The starting design was an 86-residue minibinder that laid its first helix across the addiction module toxin RelE from the FCB group, with a smaller contribution from its second helix. All structures and binding outcomes described here were computed, and no affinity measurement stands behind them.

Target sequence: MLKLKTKWFNKWTKKNSVEDETLLAAIDNINNNLGVADLGGGLYKVRTAKTGQGKRGSYRTIVVFKKYEIAVFIYGFSKNEKDNLSNDETKYFKKLAKDLLAIDNEEYQRMIKLEEFINIKV

Starting binder sequence: DEEEEEEEERRRKVKHRIRTAMVLMPIAVPILRARARKQGLSDEELRKKLRSLYEFFKEIIERILEEADDADDDDDDDDDDDDDDQ

Here is the predicted structure of the unmutated complex.
Amino acid sequence: MLKLKTKWFNKWTKKNSVEDETLLAAIDNINNNLGVADLGGGLYKVRTAKTGQGKRGSYRTIVVFKKYEIAVFIYGFSKNEKDNLSNDETKYFKKLAKDLLAIDNEEYQRMIKLEEFINIKV
Amino acid sequence: DEEEEEEEERRRKVKHRIRTAMVLMPIAVPILRARARKQGLSDEELRKKLRSLYEFFKEIIERILEEADDADDDDDDDDDDDDDDQ
Repeated sequence: MLKLKTKWFNKWTKKNSVEDETLLAAIDNINNNLGVADLGGGLYKVRTAKTGQGKRGSYRTIVVFKKYEIAVFIYGFSKNEKDNLSNDETKYFKKLAKDLLAIDNEEYQRMIKLEEFINIKV
Repeated sequence: DEEEEEEEERRRKVKHRIRTAMVLMPIAVPILRARARKQGLSDEELRKKLRSLYEFFKEIIERILEEADDADDDDDDDDDDDDDDQ
């Protein structure tokens, strides 16, 4: 299973001290339907805990997910921001989700080598 | 008091919408490049598609800023126009 971050999201995790282990736990939460909102088309909004913080200090992340195949973290924001994605923003993210789920594994390996996407370390 | 907090939250929402729109481009560009590689597009064809994608996101951001300015522009315009015209 591919577990990836976009370049933007990788920078965001470093600024917000979100470790790869936390992202792996968020993937498990999607698999178990815990703290997730299904936005359709493989797009999920997932509550993502700050490292070492149980429920406190949580973030929300936007993840493109297909069980057994791929998870791509594409956006993150703090719980203190009251914004949900607008209908237009959700529409654009869902269009990108469809495209990301159509890319084959060989092309993803090329994109990782080019550092366009970054592996979540297991 | 409460008006300042509501205005600060409004500015925060606009900032968040712009940031969200800017997040989309770093995702869309690699996808477009991957499609171009699979389709065998020339460098010029790829560059034209990237330019169009850039203009699309630029227009989205400008619309977000325009919507925010419409909510508050009346106060700013009133002061400047009255002073200059006299």

The binder's Thr20, Val23, Leu24, Ile27 and Ile31 covered a largely hydrophobic target surface that included Trp8, Tyr75, Tyr92, Phe93, Leu96 and Leu100. Further along, its Arg35, Arg37 and Lys38 formed salt bridges with acidic target residues. From the second helix, Phe56 and Ile60 reached the target's Tyr92.

When introduced into this binder, Thr20 to Val had no appreciable effect on predicted binding. Valine gave up the hydrogen bond to target Tyr75 but still rested against Tyr75, Glu89 and Phe93, so its similar shape may have been enough. The starting design remained the running best.

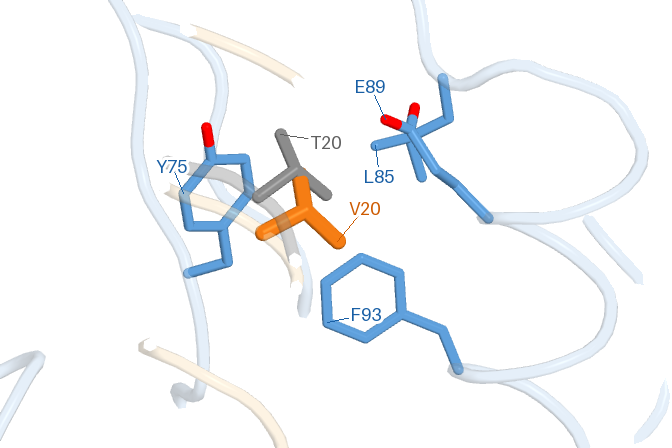
Thr20 to Val, with the old side chain in gray, the new one in orange, and target Tyr75, Leu85, Glu89 and Phe93 in blue. Dashes in these pictures mark polar contacts in a single prediction; the description keeps to bonds found in a majority of the models.

The effect of Arg12 to Lys together with Leu24 to Tyr on computed binding was neutral, and neither was kept. Position 12 had no stable target partner before or after. Tyrosine retained leucine's contacts with target Tyr92 and Leu96, though not Phe93, suggesting room for a larger side chain.

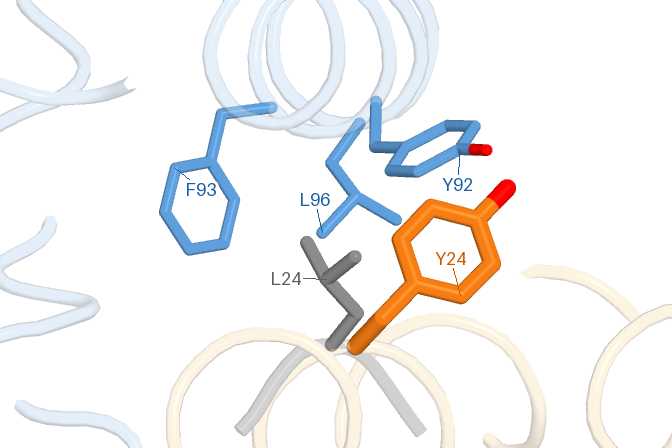
Leu24 to Tyr, beside target Tyr92, Phe93 and Leu96.

Once Lys13 was changed to Arg, the modelled interaction was preserved as in the running best. Both side chains are positive and neither engaged the target consistently, which probably explains the result. Lysine stayed.

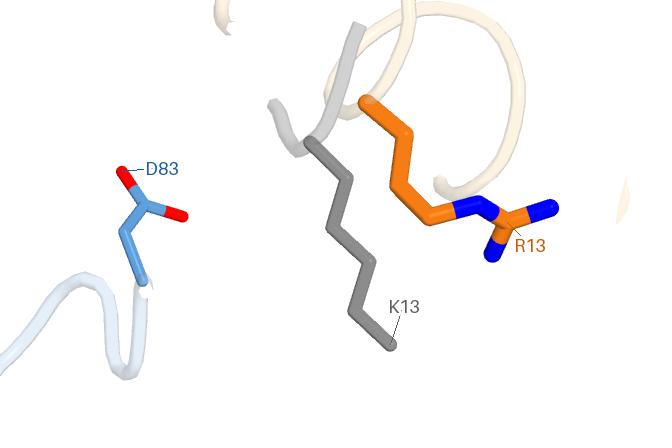
Lys13 to Arg, with target Asp83.

With Ala34 to Leu, the predicted affinity fell, and the variant was dropped. Alanine had sat against target Glu107 and Met111, where a larger side chain may not fit. The variant could not be placed reliably on the target, so crowding remains an inference.

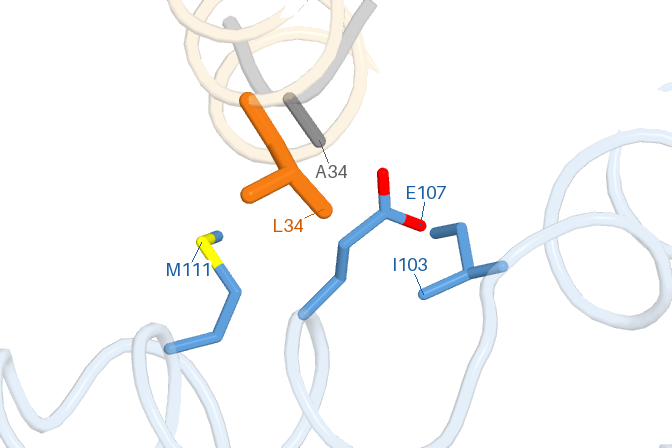
Ala34 to Leu, with target Ile103, Glu107 and Met111.

The double replacement of Ala28 to Arg and Ile31 to Ser sharply reduced the expected affinity and was discarded. Ala28 had only grazed target Leu96, while Ile31 had lain against Asp99 and Leu100. No dependable bound arrangement emerged. A bulky charge beside the hydrophobic surface, the loss of isoleucine's nonpolar bulk, or both could have been responsible.

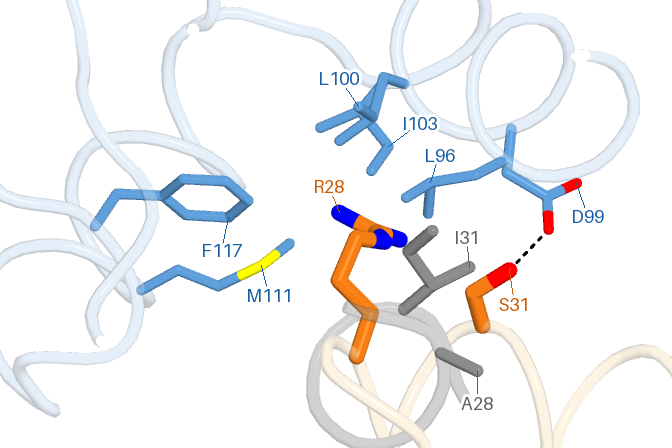
Ile31 to Ser and Ala28 to Arg, with target residues including Leu96, Asp99 and Leu100.

When introduced together, Leu24 to Met and Ile31 to Val left predicted binding about the same and were not retained. Methionine met target Tyr92 and Phe93 but lost Leu96, while valine held Asp99 and Leu100 and added Ile103. Both positions stayed hydrophobic, which may be why the pair was tolerated.

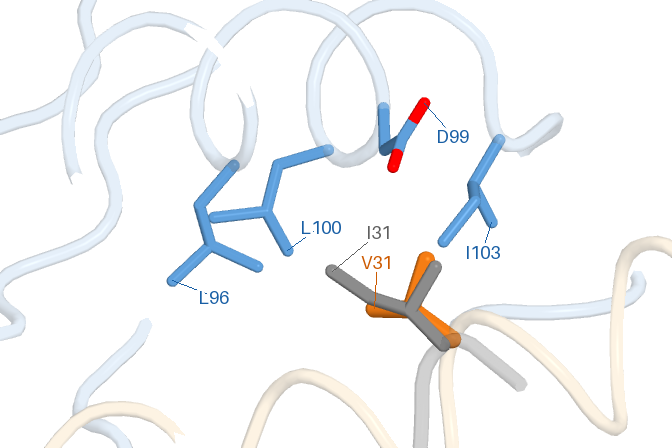
Ile31 to Val, among target Leu96, Asp99, Leu100 and Ile103.

The effect of Ile60 to His on modelled binding was neutral. Histidine leaned on target Tyr92 as isoleucine had, suggesting that this contact did not require an aliphatic side chain. The starting design was still the running best.

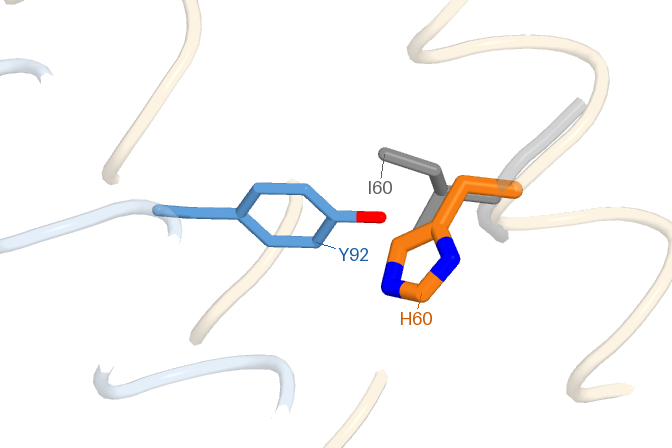
Ile60 to His, next to target Tyr92.

Once Phe56 was changed to Gln, the predicted interaction was strengthened, and this variant became the running best. Phenylalanine had touched target Tyr92, whereas glutamine made no lasting contact with the target. The aromatic contact appeared dispensable, but its loss alone does not explain the gain.

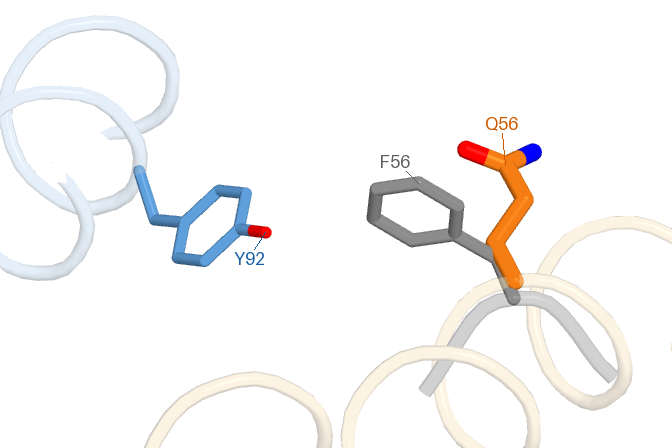
Phe56 to Gln, with target Tyr92.

With His16 to Asn, the computed affinity rose, and the replacement was carried forward alongside Gln56. In the running best, histidine had pressed against target Glu81 and hydrogen-bonded to its backbone. Asparagine kept just the hydrogen bond, and binder Thr20 gained a close contact with target Lys82. The smaller polar side chain may have fitted this loop more comfortably.

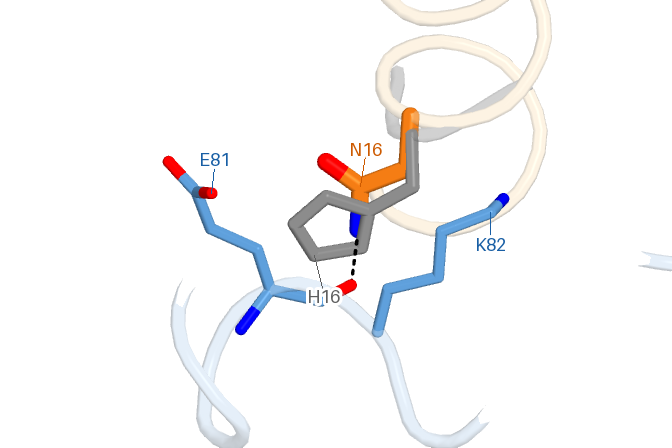
His16 to Asn, beside target Glu81 and Lys82.

The Pro30 to Leu replacement reduced the predicted affinity, so the running best was unchanged. Proline had only brushed target Met111 and Glu116, while leucine settled against Glu116 and Phe117. Elsewhere, binder Thr20 lost its hold on target Lys82, and binder Pro26 came away from target Trp8. Leucine usually suits a helix better than proline, and these mixed contact changes give no clear reason for the decline.

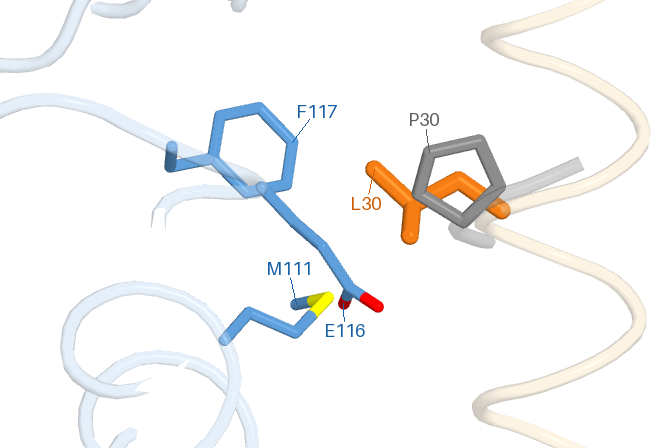
Pro30 to Leu, with target Met111, Glu116 and Phe117.

When introduced into the running best, Val23 to Ala impaired modelled binding and was set aside. Valine had nestled among target Trp8, Tyr75 and Phe93. Alanine no longer reached Phe93 and probably filled this aromatic cluster less well.

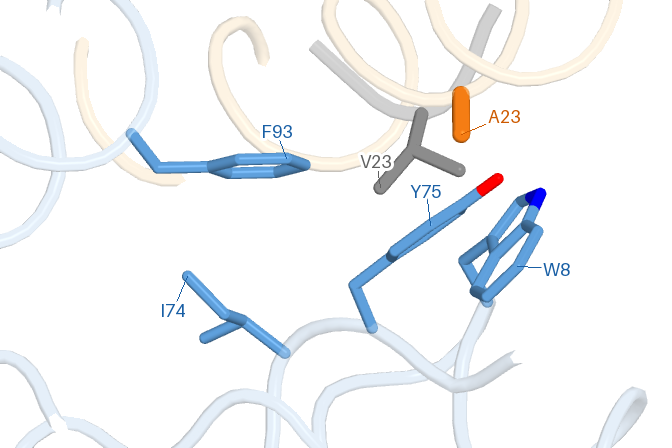
Val23 to Ala, among target Trp8, Ile74, Tyr75 and Phe93.

The combined effect of Val23 to His and Ile31 to Phe on predicted binding was detrimental, and neither was adopted. Histidine stayed against target Trp8 and Tyr75 but lost Phe93, while phenylalanine kept Leu100 and exchanged Asp99 for Leu96 and Phe117. Between them, binder Ile27 moved from target Ile74 to Trp8 and Tyr75. The larger rings may have disturbed the seating of the helix, though their effects could not be separated.

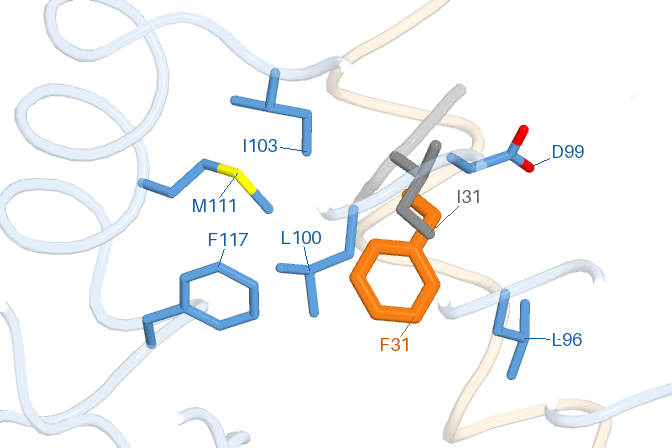
Ile31 to Phe, with target residues including Leu96, Asp99, Leu100 and Phe117.

Once Arg35 was changed to Tyr, the computed interaction was undermined, so arginine stayed. Tyrosine lay against target Asp99 and Ala102 but could not reproduce the salt bridge to Asp99. The binder shifted, and its Thr20 lost the hydrogen bond to target Tyr75 along with contacts to Glu89 and Phe93. The charge pair may therefore have helped hold the whole helix in position.

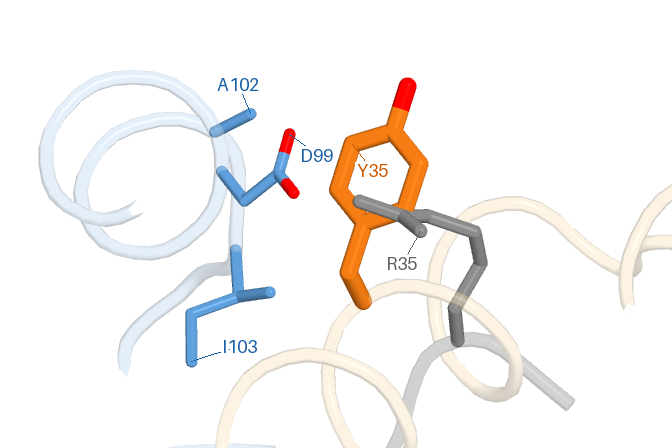
Arg35 to Tyr, near target Asp99, Ala102 and Ile103.

With Leu24 to Gln and Pro30 to Leu together, the predicted affinity rose, and both entered the running best. Glutamine kept leucine's contacts with target Tyr92 and Phe93, reached Leu96, and hydrogen-bonded to the backbone of Glu89. Leu30 again met target Glu116 and Phe117. Since Pro30 to Leu alone had done worse in the same background, Gln24 made the difference, plausibly by adding a polar anchor while its methylene groups still covered the hydrophobic surface. Whether it needed Leu30 was not tested.

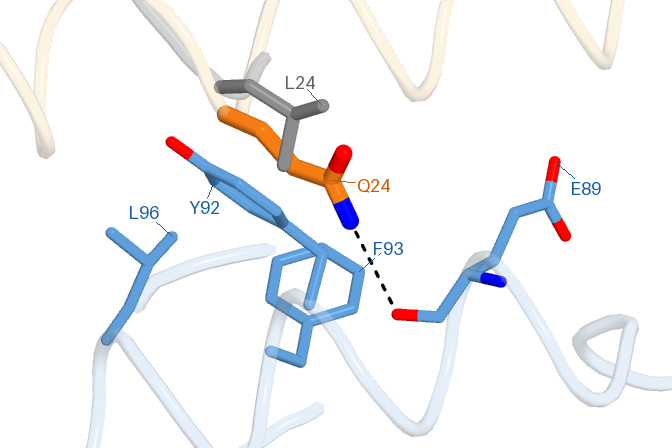
Leu24 to Gln, with target Glu89, Tyr92, Phe93 and Leu96.

The paired replacement of Asp81 to Val and Asp85 to Leu was neutral with respect to expected affinity and was not kept. These positions near the binder's C-terminus had no persistent target contact in either form, so the new hydrophobic groups apparently found nothing to engage.

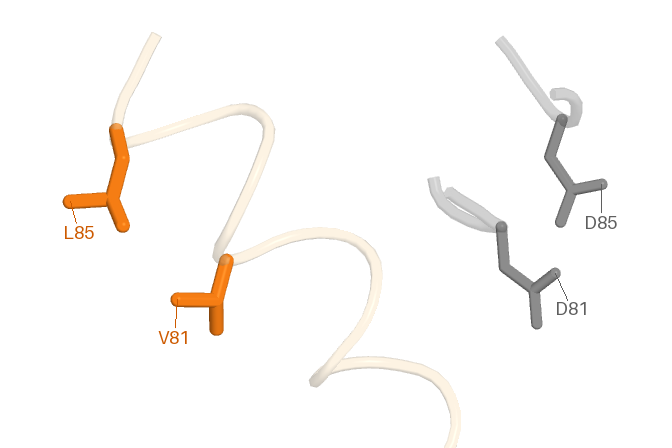
Asp81 to Val and Asp85 to Leu, with the old binder overlaid on the new pose and no target residue close enough to draw.

When introduced together, Arg19 to Trp and Phe57 to Leu impaired predicted binding and were rejected. Tryptophan traded arginine's salt bridge with target Glu81 for contact with Trp8, and leucine lost phenylalanine's contact with target Tyr92. Either loss, or both, could account for the result.

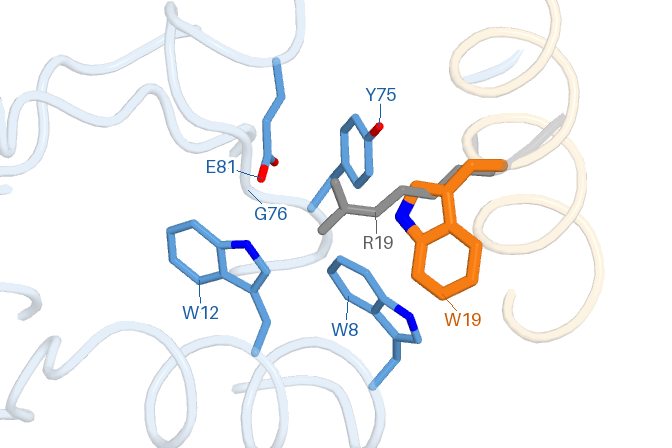
Arg19 to Trp, with target Trp8, Trp12, Tyr75, Gly76 and Glu81.

The best design overall carried His16 to Asn, Leu24 to Gln, Pro30 to Leu and Phe56 to Gln. It was predicted to bind far better than the starting design, and its interface was modelled with confidence.

Final binder sequence: DEEEEEEEERRRKVKNRIRTAMVQMPIAVLILRARARKQGLSDEELRKKLRSLYEQFKEIIERILEEADDADDDDDDDDDDDDDDQ

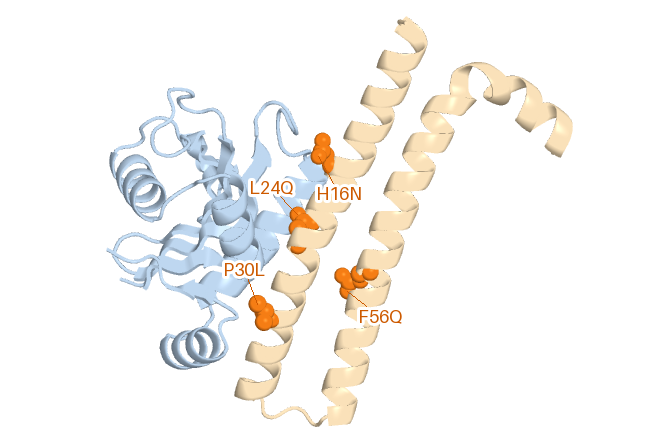
The final complex, with the target in pale blue, the binder in pale orange, and side chains that differ from the start as orange spheres.

Against this target, the predictions favored a helix with medium-sized hydrophobic side chains at the center of its binding face: Val23 against target Trp8 and Tyr75, Ile27 against Thr6, Ile74, Leu96 and Leu100, and Ile31 against Leu96, Asp99 and Leu100. Ile27 was never varied, while valine served about as well as threonine at position 20 and was tolerated at 31 alongside Met24. Around this core, they favored amides that hydrogen-bond to the target backbone, Asn16 to Glu81 and Gln24 to Glu89, and retention of the salt bridge from Arg35 to target Asp99. The bridge from Arg19 to target Glu81 may also matter. On the second helix, glutamine was preferred to phenylalanine at position 56, with Phe57 left to meet target Tyr92.

The predictions argued against shrinking binder Val23 to alanine, enlarging Ala34 to leucine, exchanging Arg35 for tyrosine, or introducing Leu30 without Gln24. Arg28 with Ser31, His23 with Phe31, and Trp19 with Leu57 were also disfavored, though these were assessed only as pairs.